The target is a DUF469 family protein from Methylophilaceae, or possibly one domain of it: MEMSKSRSRRLRKKLHLDEFRELGFRLTLSWPRHPDEDTQDMLMEAWLDEVILPRRLAYAGWIDGGLIYRAYRGSADQADRQAVSAWWQQRDAGCLVVLSELVDIWHS

The starting binder is a nanobody: EVQLVESGGGLVQTGDSLRLSCAASGSSGNIALMAWFRQAPGKQRELVARVDFLGIAAYADFAKVRFTISRDTAKQTVYLQMSSLRPEDTAVYYCAVIFGLSPYWGQGTQVTVSS

Co-folded model of the target and the binder:
Amino acid sequence: MEMSKSRSRRLRKKLHLDEFRELGFRLTLSWPRHPDEDTQDMLMEAWLDEVILPRRLAYAGWIDGGLIYRAYRGSADQADRQAVSAWWQQRDAGCLVVLSELVDIWHS
Amino acid sequence: EVQLVESGGGLVQTGDSLRLSCAASGSSGNIALMAWFRQAPGKQRELVARVDFLGIAAYADFAKVRFTISRDTAKQTVYLQMSSLRPEDTAVYYCAVIFGLSPYWGQGTQVTVSS
């Protein structure tokens, strides 16, 4: 009789704990030829300032790609992936831009 | 290949403090994240805390008040300062790092907190 309520509470708590897994995603930038050093600095600074930092994300990588994850506790989400993709597409920087699916950054 | 060596585990009493260390060797570049996980018998491995290359830390709810993570980038070493230990903190504690977009794991160090 009480099993239904007890099971529901445990299921909700378990699903809540699963939401605390740290999801991130990977960016890959494939260049026919790397930009020069000044252009690399400009591009990296611009997208960090315009997308990553305002969204409380962090990026570990440089001009060829890297890992994107939440700077604070939590997970990146699809809106974050879309924002990163949109920035690079709009920039038309001369590279192929590939984003991974959301993955558990510790158990991929 | 990155190798991780944990130390500092042991048997302590409820209320005690303990400091875990984990040194990463074999990396020639930046480690994006360093973290501590724990696994109690019969339970899933769970994040305790992590700290990124900018020094920003994130903690599990149970660890927010009692535990502090820190890293020494020059030594490629991560620490976990644990205070006010409880029997529920008994677990194998694992060091983990993200290097080259991949996770690497230590073998773990046992922490046992007696009543």

Residues are numbered sequentially along each chain, not by an antibody scheme. The site combines strand residues of the target, including R26, A60, L67 and Y69, with loops carrying F20, E22, Y72, R73, I105 and W106. At the start, the binder's L33, A35, F37, A96, I98, P103 and W105 gather around target W106. Its CDR2 loop reaches target E22 and the stretch from Y69 to R73, while L101 in CDR3 lies against target R26, G66 and L67. Every structure and every change in binding here is a computed prediction, not an observation. All swaps are in the binder, each mutant being built on the best design so far and compared with it.

Q: What does D52W do in CDR2?

A: It comes out far behind in the prediction. Binder D52 lies against target Y69 and hydrogen-bonds to it, whereas the tryptophan mutant has no reliable placement on the target. The large indole probably cannot fit where a short carboxylate meets the tyrosine.

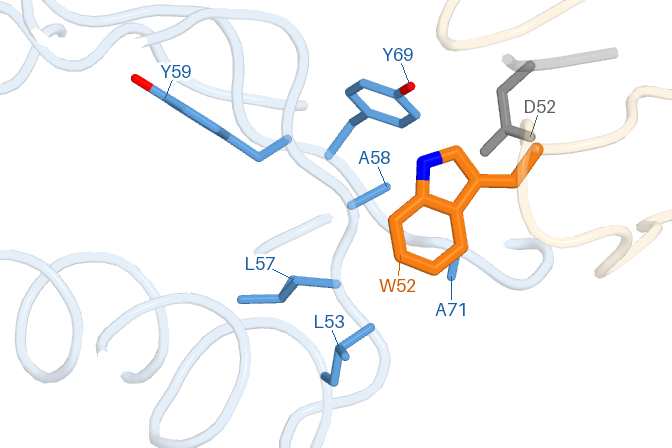
D52W near target Y59, Y69 and A71, with the old side chain gray, the new one orange and target residues blue. These views use one predicted model apiece and draw its polar contacts as dashes; the text follows the consensus of the predictions, so the two can differ.

Q: How does A35Y, in CDR1, fare?

A: The prediction puts it far behind. The methyl group of binder A35 touches target W106, and with tyrosine there no dependable complex emerges. A small side chain may be what leaves room for the target's ring.

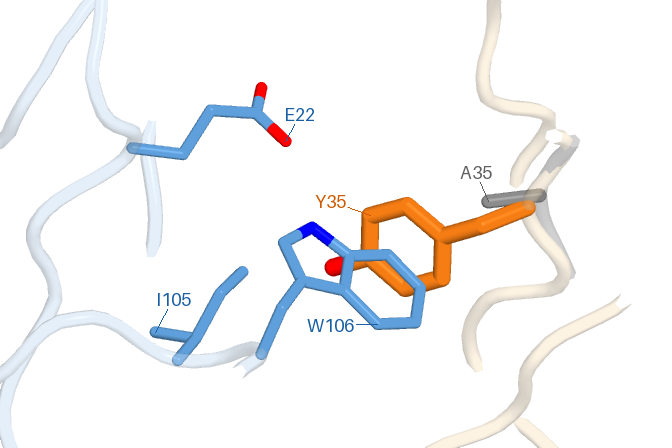
A35Y overlaid on the earlier complex, with target E22, I105 and W106.

Q: What follows from A58I in CDR2?

A: This mutant comes out far ahead in the prediction and becomes the best design so far. Alanine touches target R73, while isoleucine reaches both R73 and Y72. Its longer, branched side chain plausibly covers the tyrosine ring and the nonpolar stem of the arginine. Elsewhere, binder R50 gains contact with target Y69, and binder I98 with target I105.

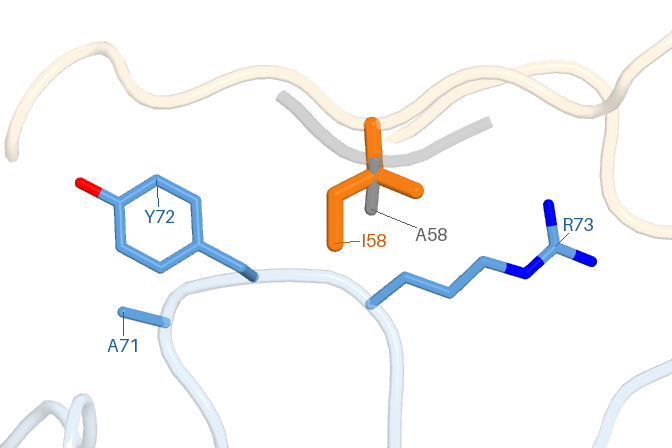
A58I beside target A71, Y72 and R73.

Q: With I58 in place, what about D52S?

A: It falls behind in the prediction. Serine only grazes target Y69 and loses the aspartate's hydrogen bond. Binder F53 also lets go of target Y59 and A60, and binder I56 of target A71. Since both a larger and a smaller residue do worse, aspartate seems to have the reach and polarity to steady this part of CDR2.

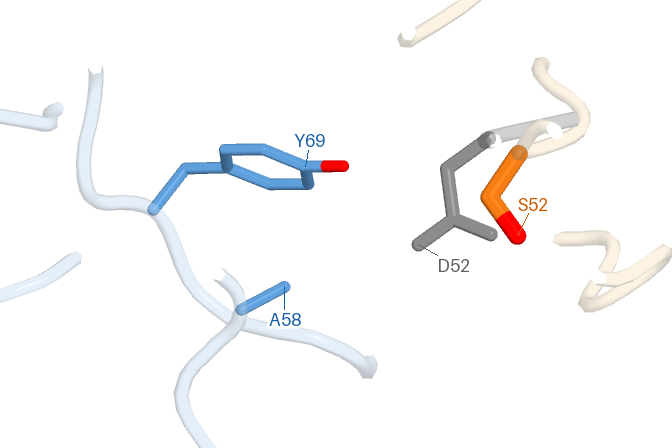
D52S with target A58 and Y69.

Q: Where does V97F, in CDR3, land?

A: Behind, in the prediction. Binder V97 just brushes target W106, phenylalanine makes no lasting contact, and the binder shifts on the target. The added bulk may act indirectly, by disturbing neighbours such as A96 and I98.

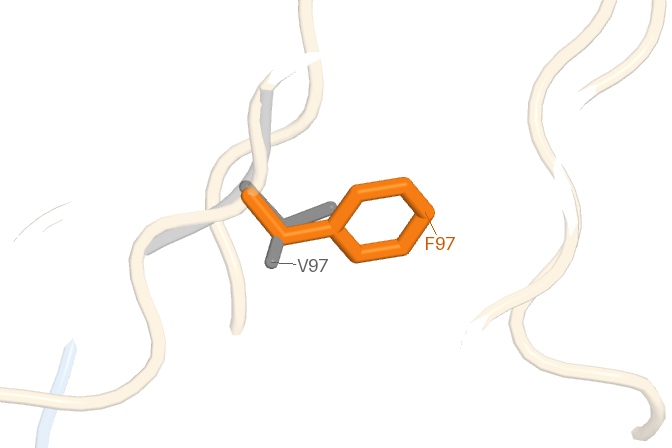
V97F, with the old binder overlaid on the new complex and no target residue near enough to draw.

Q: What happens when I58L, I98M and P103W are combined?

A: The mutant trails far behind in the prediction, with no trustworthy binding position. Beforehand, binder I58 meets target Y72 and R73, I98 meets target I105 and W106, and P103 also meets W106. The new residues are hydrophobic too, so shape is a likelier problem than polarity, though no one swap can be blamed.

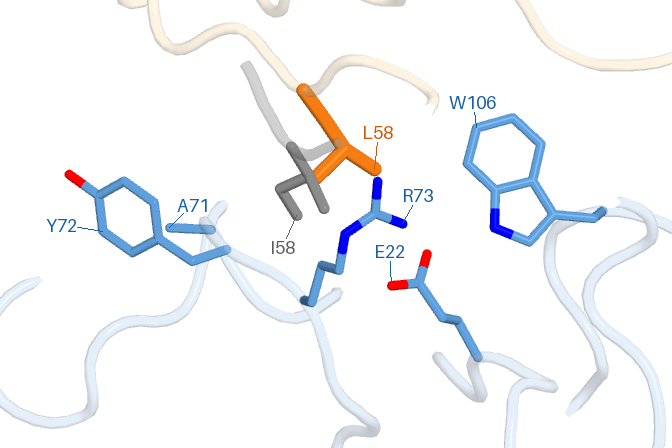
I58L, one of the three swaps, with target E22, A71, Y72, R73 and W106.

Q: How do A32I, L33I and L101Y fare together?

A: They come out ahead in the prediction, and all three carry forward into the new best design so far. Binder A32 only skims target A60 and Y69, but isoleucine settles against both and against L67. I33 keeps the leucine's partners, target Y69 and W106. Y101 keeps target R26, G66 and L67 and adds a hydrogen bond to the G66 backbone.

Elsewhere, binder F37 gains target F20 and binder F53 gains target Y69, while binder R50 leaves Y69 and binder W105 loses a hydrogen bond to the backbone of target W106. Fuller nonpolar cover of the strands and the new bond at G66 could both help, but the credit cannot be divided.

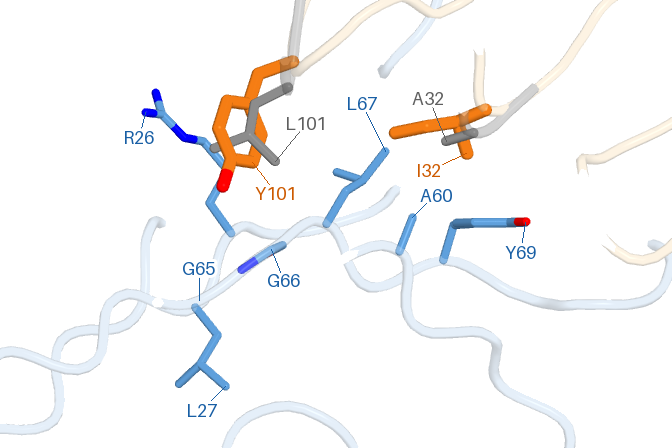
L101Y and A32I with target R26, A60, G66, L67 and Y69.

Q: What is the effect of S28T, A57I and Y59E?

A: In the prediction, this mutant ends up far behind. Binder positions 28 and 57 have no lasting contact with the target before or after. Binder Y59 lightly touches target R73, and glutamate forms no steady contact despite its complementary charge. These contacts do not explain so large a drop.

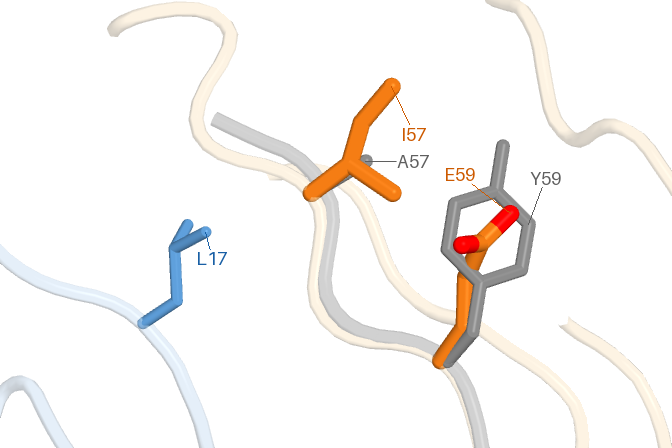
Y59E and A57I, with the old binder overlaid on the new complex and target L17 drawn.

Q: What if I58A restores the original alanine?

A: It comes out far behind in the prediction. In the best design so far, binder I58 rests on target Y72, and without it the complex cannot be modelled with confidence. This agrees with the earlier gain from A58I and suggests that isoleucine's extra bulk remains useful.

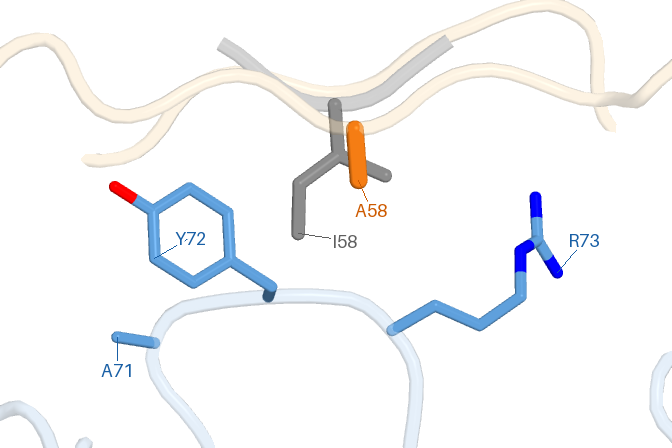
I58A next to target A71, Y72 and R73.

Q: And I58A together with Y101L and P103A?

A: The prediction again leaves the mutant far behind, though this time there is a complex to inspect. Binder A58 touches target Y72 and R73, and A103 still touches target W106. L101 keeps only target R26, losing G66, L67 and the backbone hydrogen bond. Binder F53 leaves target Y69, while binder R50 gains close contact with target E22. The weaker hold at 101 may matter, but I58A alone already causes a large predicted loss.

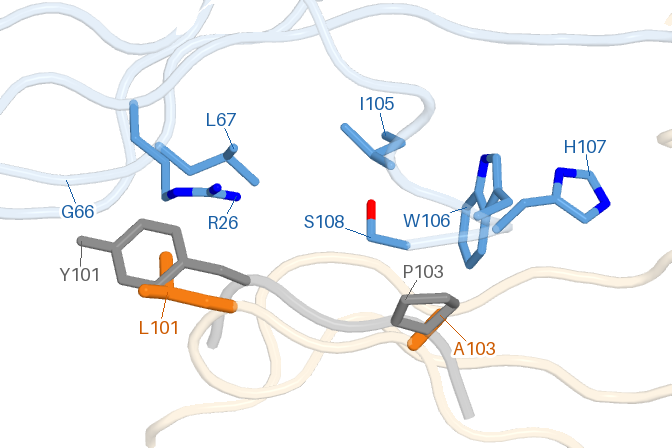
Y101L and P103A with target R26, G66, L67 and W106.

Q: What does P103L do on its own?

A: It comes out behind in the prediction. Leucine touches target W106 just as proline does, yet binder W105 loses that residue, binder F37 loses target F20, and binder F53 loses target Y69. Proline's compact, rigid ring may shape the end of CDR3 so that the rest of the binder seats properly.

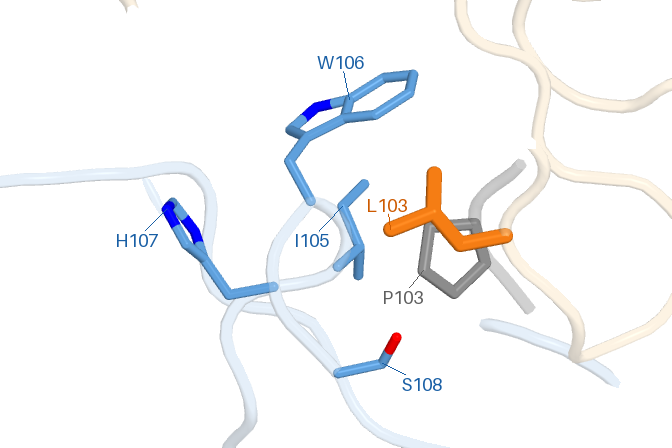
P103L beside target I105, W106, H107 and S108.

Q: How does I98S, in CDR3, turn out?

A: Far behind, according to the prediction. Isoleucine spans target I105 and W106, while serine reaches only W106, and binder Y101 no longer lies against target G66 and L67. A small polar residue probably leaves this hydrophobic patch underfilled and the neighbouring loop less well supported.

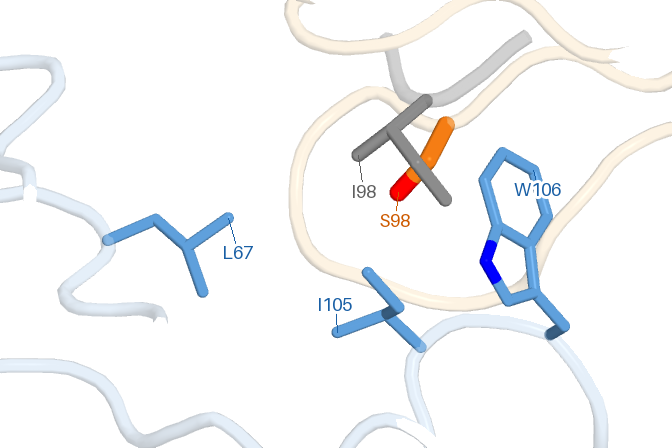
I98S with target L67, I105 and W106.

Q: What comes of D52W, A96W and P103F together?

A: The mutant lands far behind in the prediction and has no convincing fit to the target. Binder D52 normally bonds to target Y69, while A96 and P103 flank target W106. Two more rings could crowd that tryptophan, but D52W was very costly alone in an earlier design, so their share is unknown.

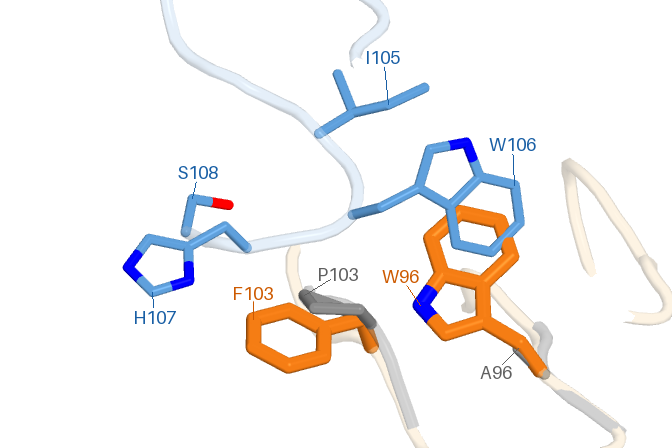
P103F and A96W overlaid on the earlier complex, with target I105, W106, H107 and S108.

Q: How about F53Y, I56W and G100I?

A: The prediction places this mutant far behind, with its position on the target uncertain. Before the swaps, binder F53 contacts target Y59, A60 and Y69, I56 contacts target A71 and Y72, and G100 grazes target L67. Each swap adds bulk, and losing glycine also restricts the backbone. Crowding is plausible, but none is tested alone.

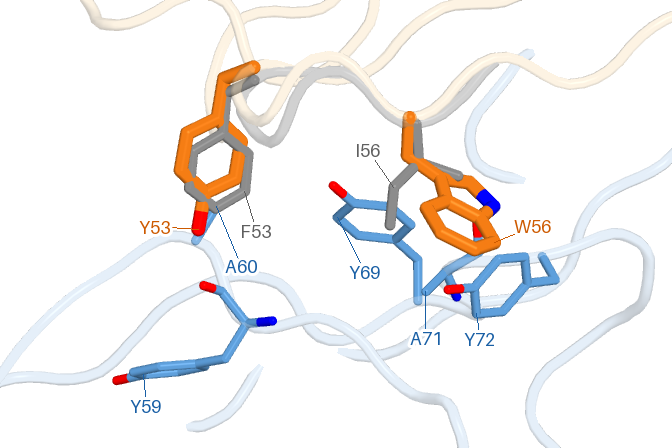
F53Y and I56W overlaid on the earlier complex, with target Y59, A60, Y69, A71 and Y72.

Q: What results from I32G, I33L and P103L?

A: This combination comes out far behind in the prediction and yields no reliable complex. Glycine removes the side chain that covers target A60, L67 and Y69, which may be the main cost. Leucine at binder position 33 reached target Y69 and W106 in earlier designs, and P103L alone, beside W106, gives a smaller setback. Still, the effects are not separated here.

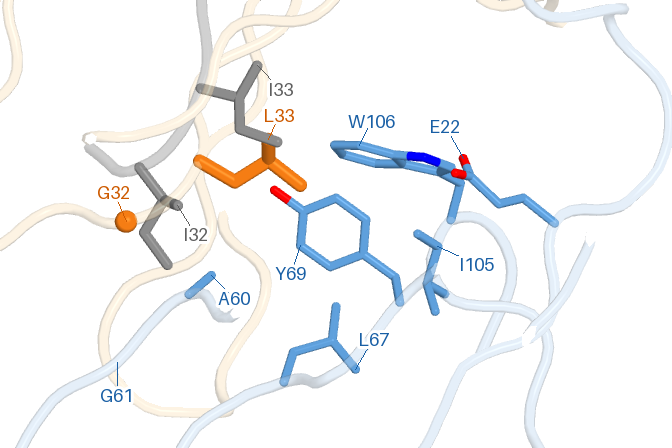
I33L and I32G with target A60, L67, Y69 and W106.

Q: Where do I33F, L54H and Y101A leave the design?

A: Far behind in the prediction, with no dependable placement. Binder I33 touches both target Y69 and W106, where phenylalanine may be too large. Binder L54 only brushes target A58. Alanine at 101 gives up the ring that lies against target R26, G66 and L67. Crowding, lost contact or both could be responsible.

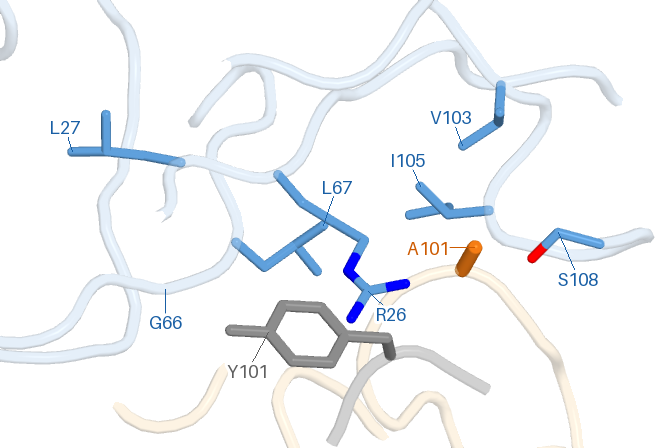
Y101A overlaid on the earlier complex, with target R26, L27, G66 and L67.

Q: What do I56P, I58F and I98L do?

A: They put the mutant far behind in the prediction, and no arrangement of the pair is convincing. The three binder isoleucines contact target A71 and Y72, target Y72, and target I105 and W106, respectively. Proline could bend CDR2, and the other swaps alter hydrophobic shapes, but the cause cannot be assigned.

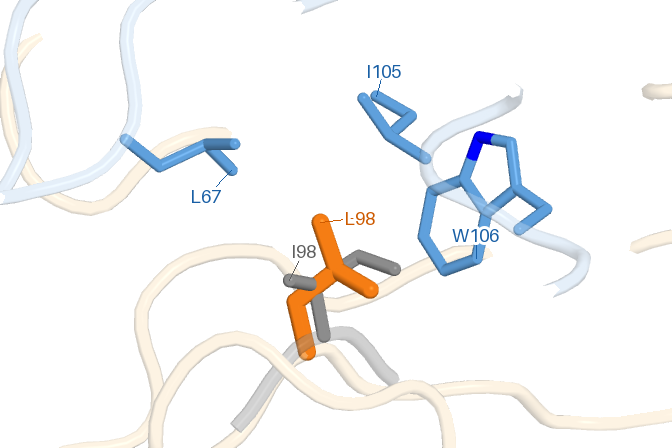
I98L, one of the three swaps, with target L67, I105 and W106.

Q: What about I98F by itself?

A: It comes out far behind in the prediction. Isoleucine nestles against target I105 and W106, whereas the phenylalanine mutant cannot be placed with confidence. Taken with the serine result, this suggests a space suited to a medium, branched hydrophobic residue. The methionine and leucine mutants fit that reading, although both carry other swaps.

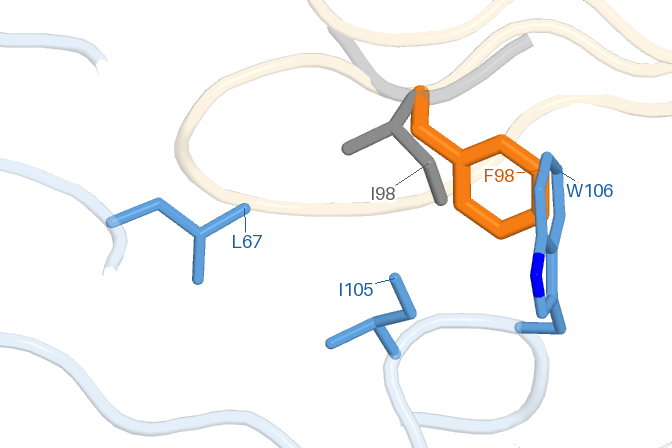
I98F overlaid on the earlier complex, with target L67, I105 and W106.

Q: How does R50L, in CDR2, fare?

A: The prediction has it far behind, without a credible complex. Binder R50 forms a salt bridge with target E22 and a hydrogen bond to the backbone of target R70. Leucine can do neither, and probably leaves those polar groups without a partner.

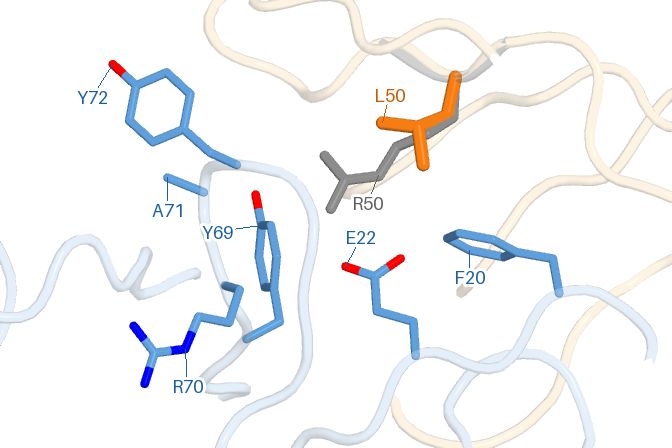
R50L overlaid on the earlier complex, with target F20, E22, Y69, R70, A71 and Y72.

The best design overall carries A32I, L33I, A58I and L101Y. It comes out far ahead of the start in the prediction, and its modelled interface is moderately confident.

Its sequence is: EVQLVESGGGLVQTGDSLRLSCAASGSSGNIIIMAWFRQAPGKQRELVARVDFLGIAIYADFAKVRFTISRDTAKQTVYLQMSSLRPEDTAVYYCAVIFGYSPYWGQGTQVTVSS

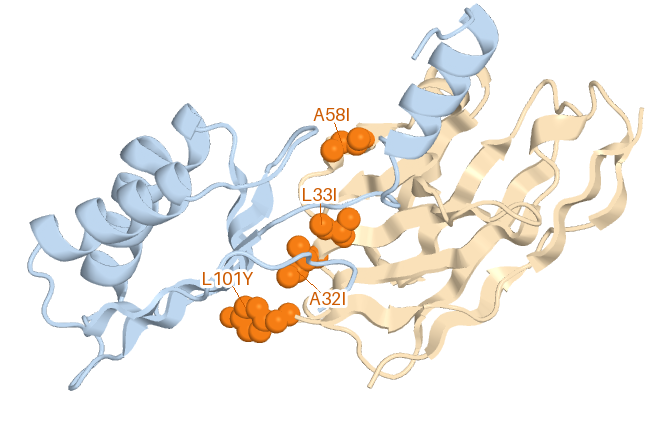
The whole final complex, with the target pale blue, the binder pale orange and the side chains that differ from the start as orange spheres.

For this target, the predictions favor a close hydrophobic fit around its W106: small binder residues at 35 and 96, isoleucine at 98 and proline at 103, alongside I33, F37 and W105. They favor isoleucine at binder position 58, against target Y72, with I56 nearby. Over the target's strands they favor binder F53, together with I32 against A60, L67 and Y69, and Y101 bonding to the G66 backbone, though the evidence for I32, I33 and Y101 comes only from combined swaps.

The predictions also favor keeping the binder's polar anchors, R50 for target E22 and the R70 backbone, and D52 for target Y69. They weigh against aromatic bulk at binder positions 35, 52, 97 and 98, against shrinking 52, 58 or 98, and against leucine at 50 or 103.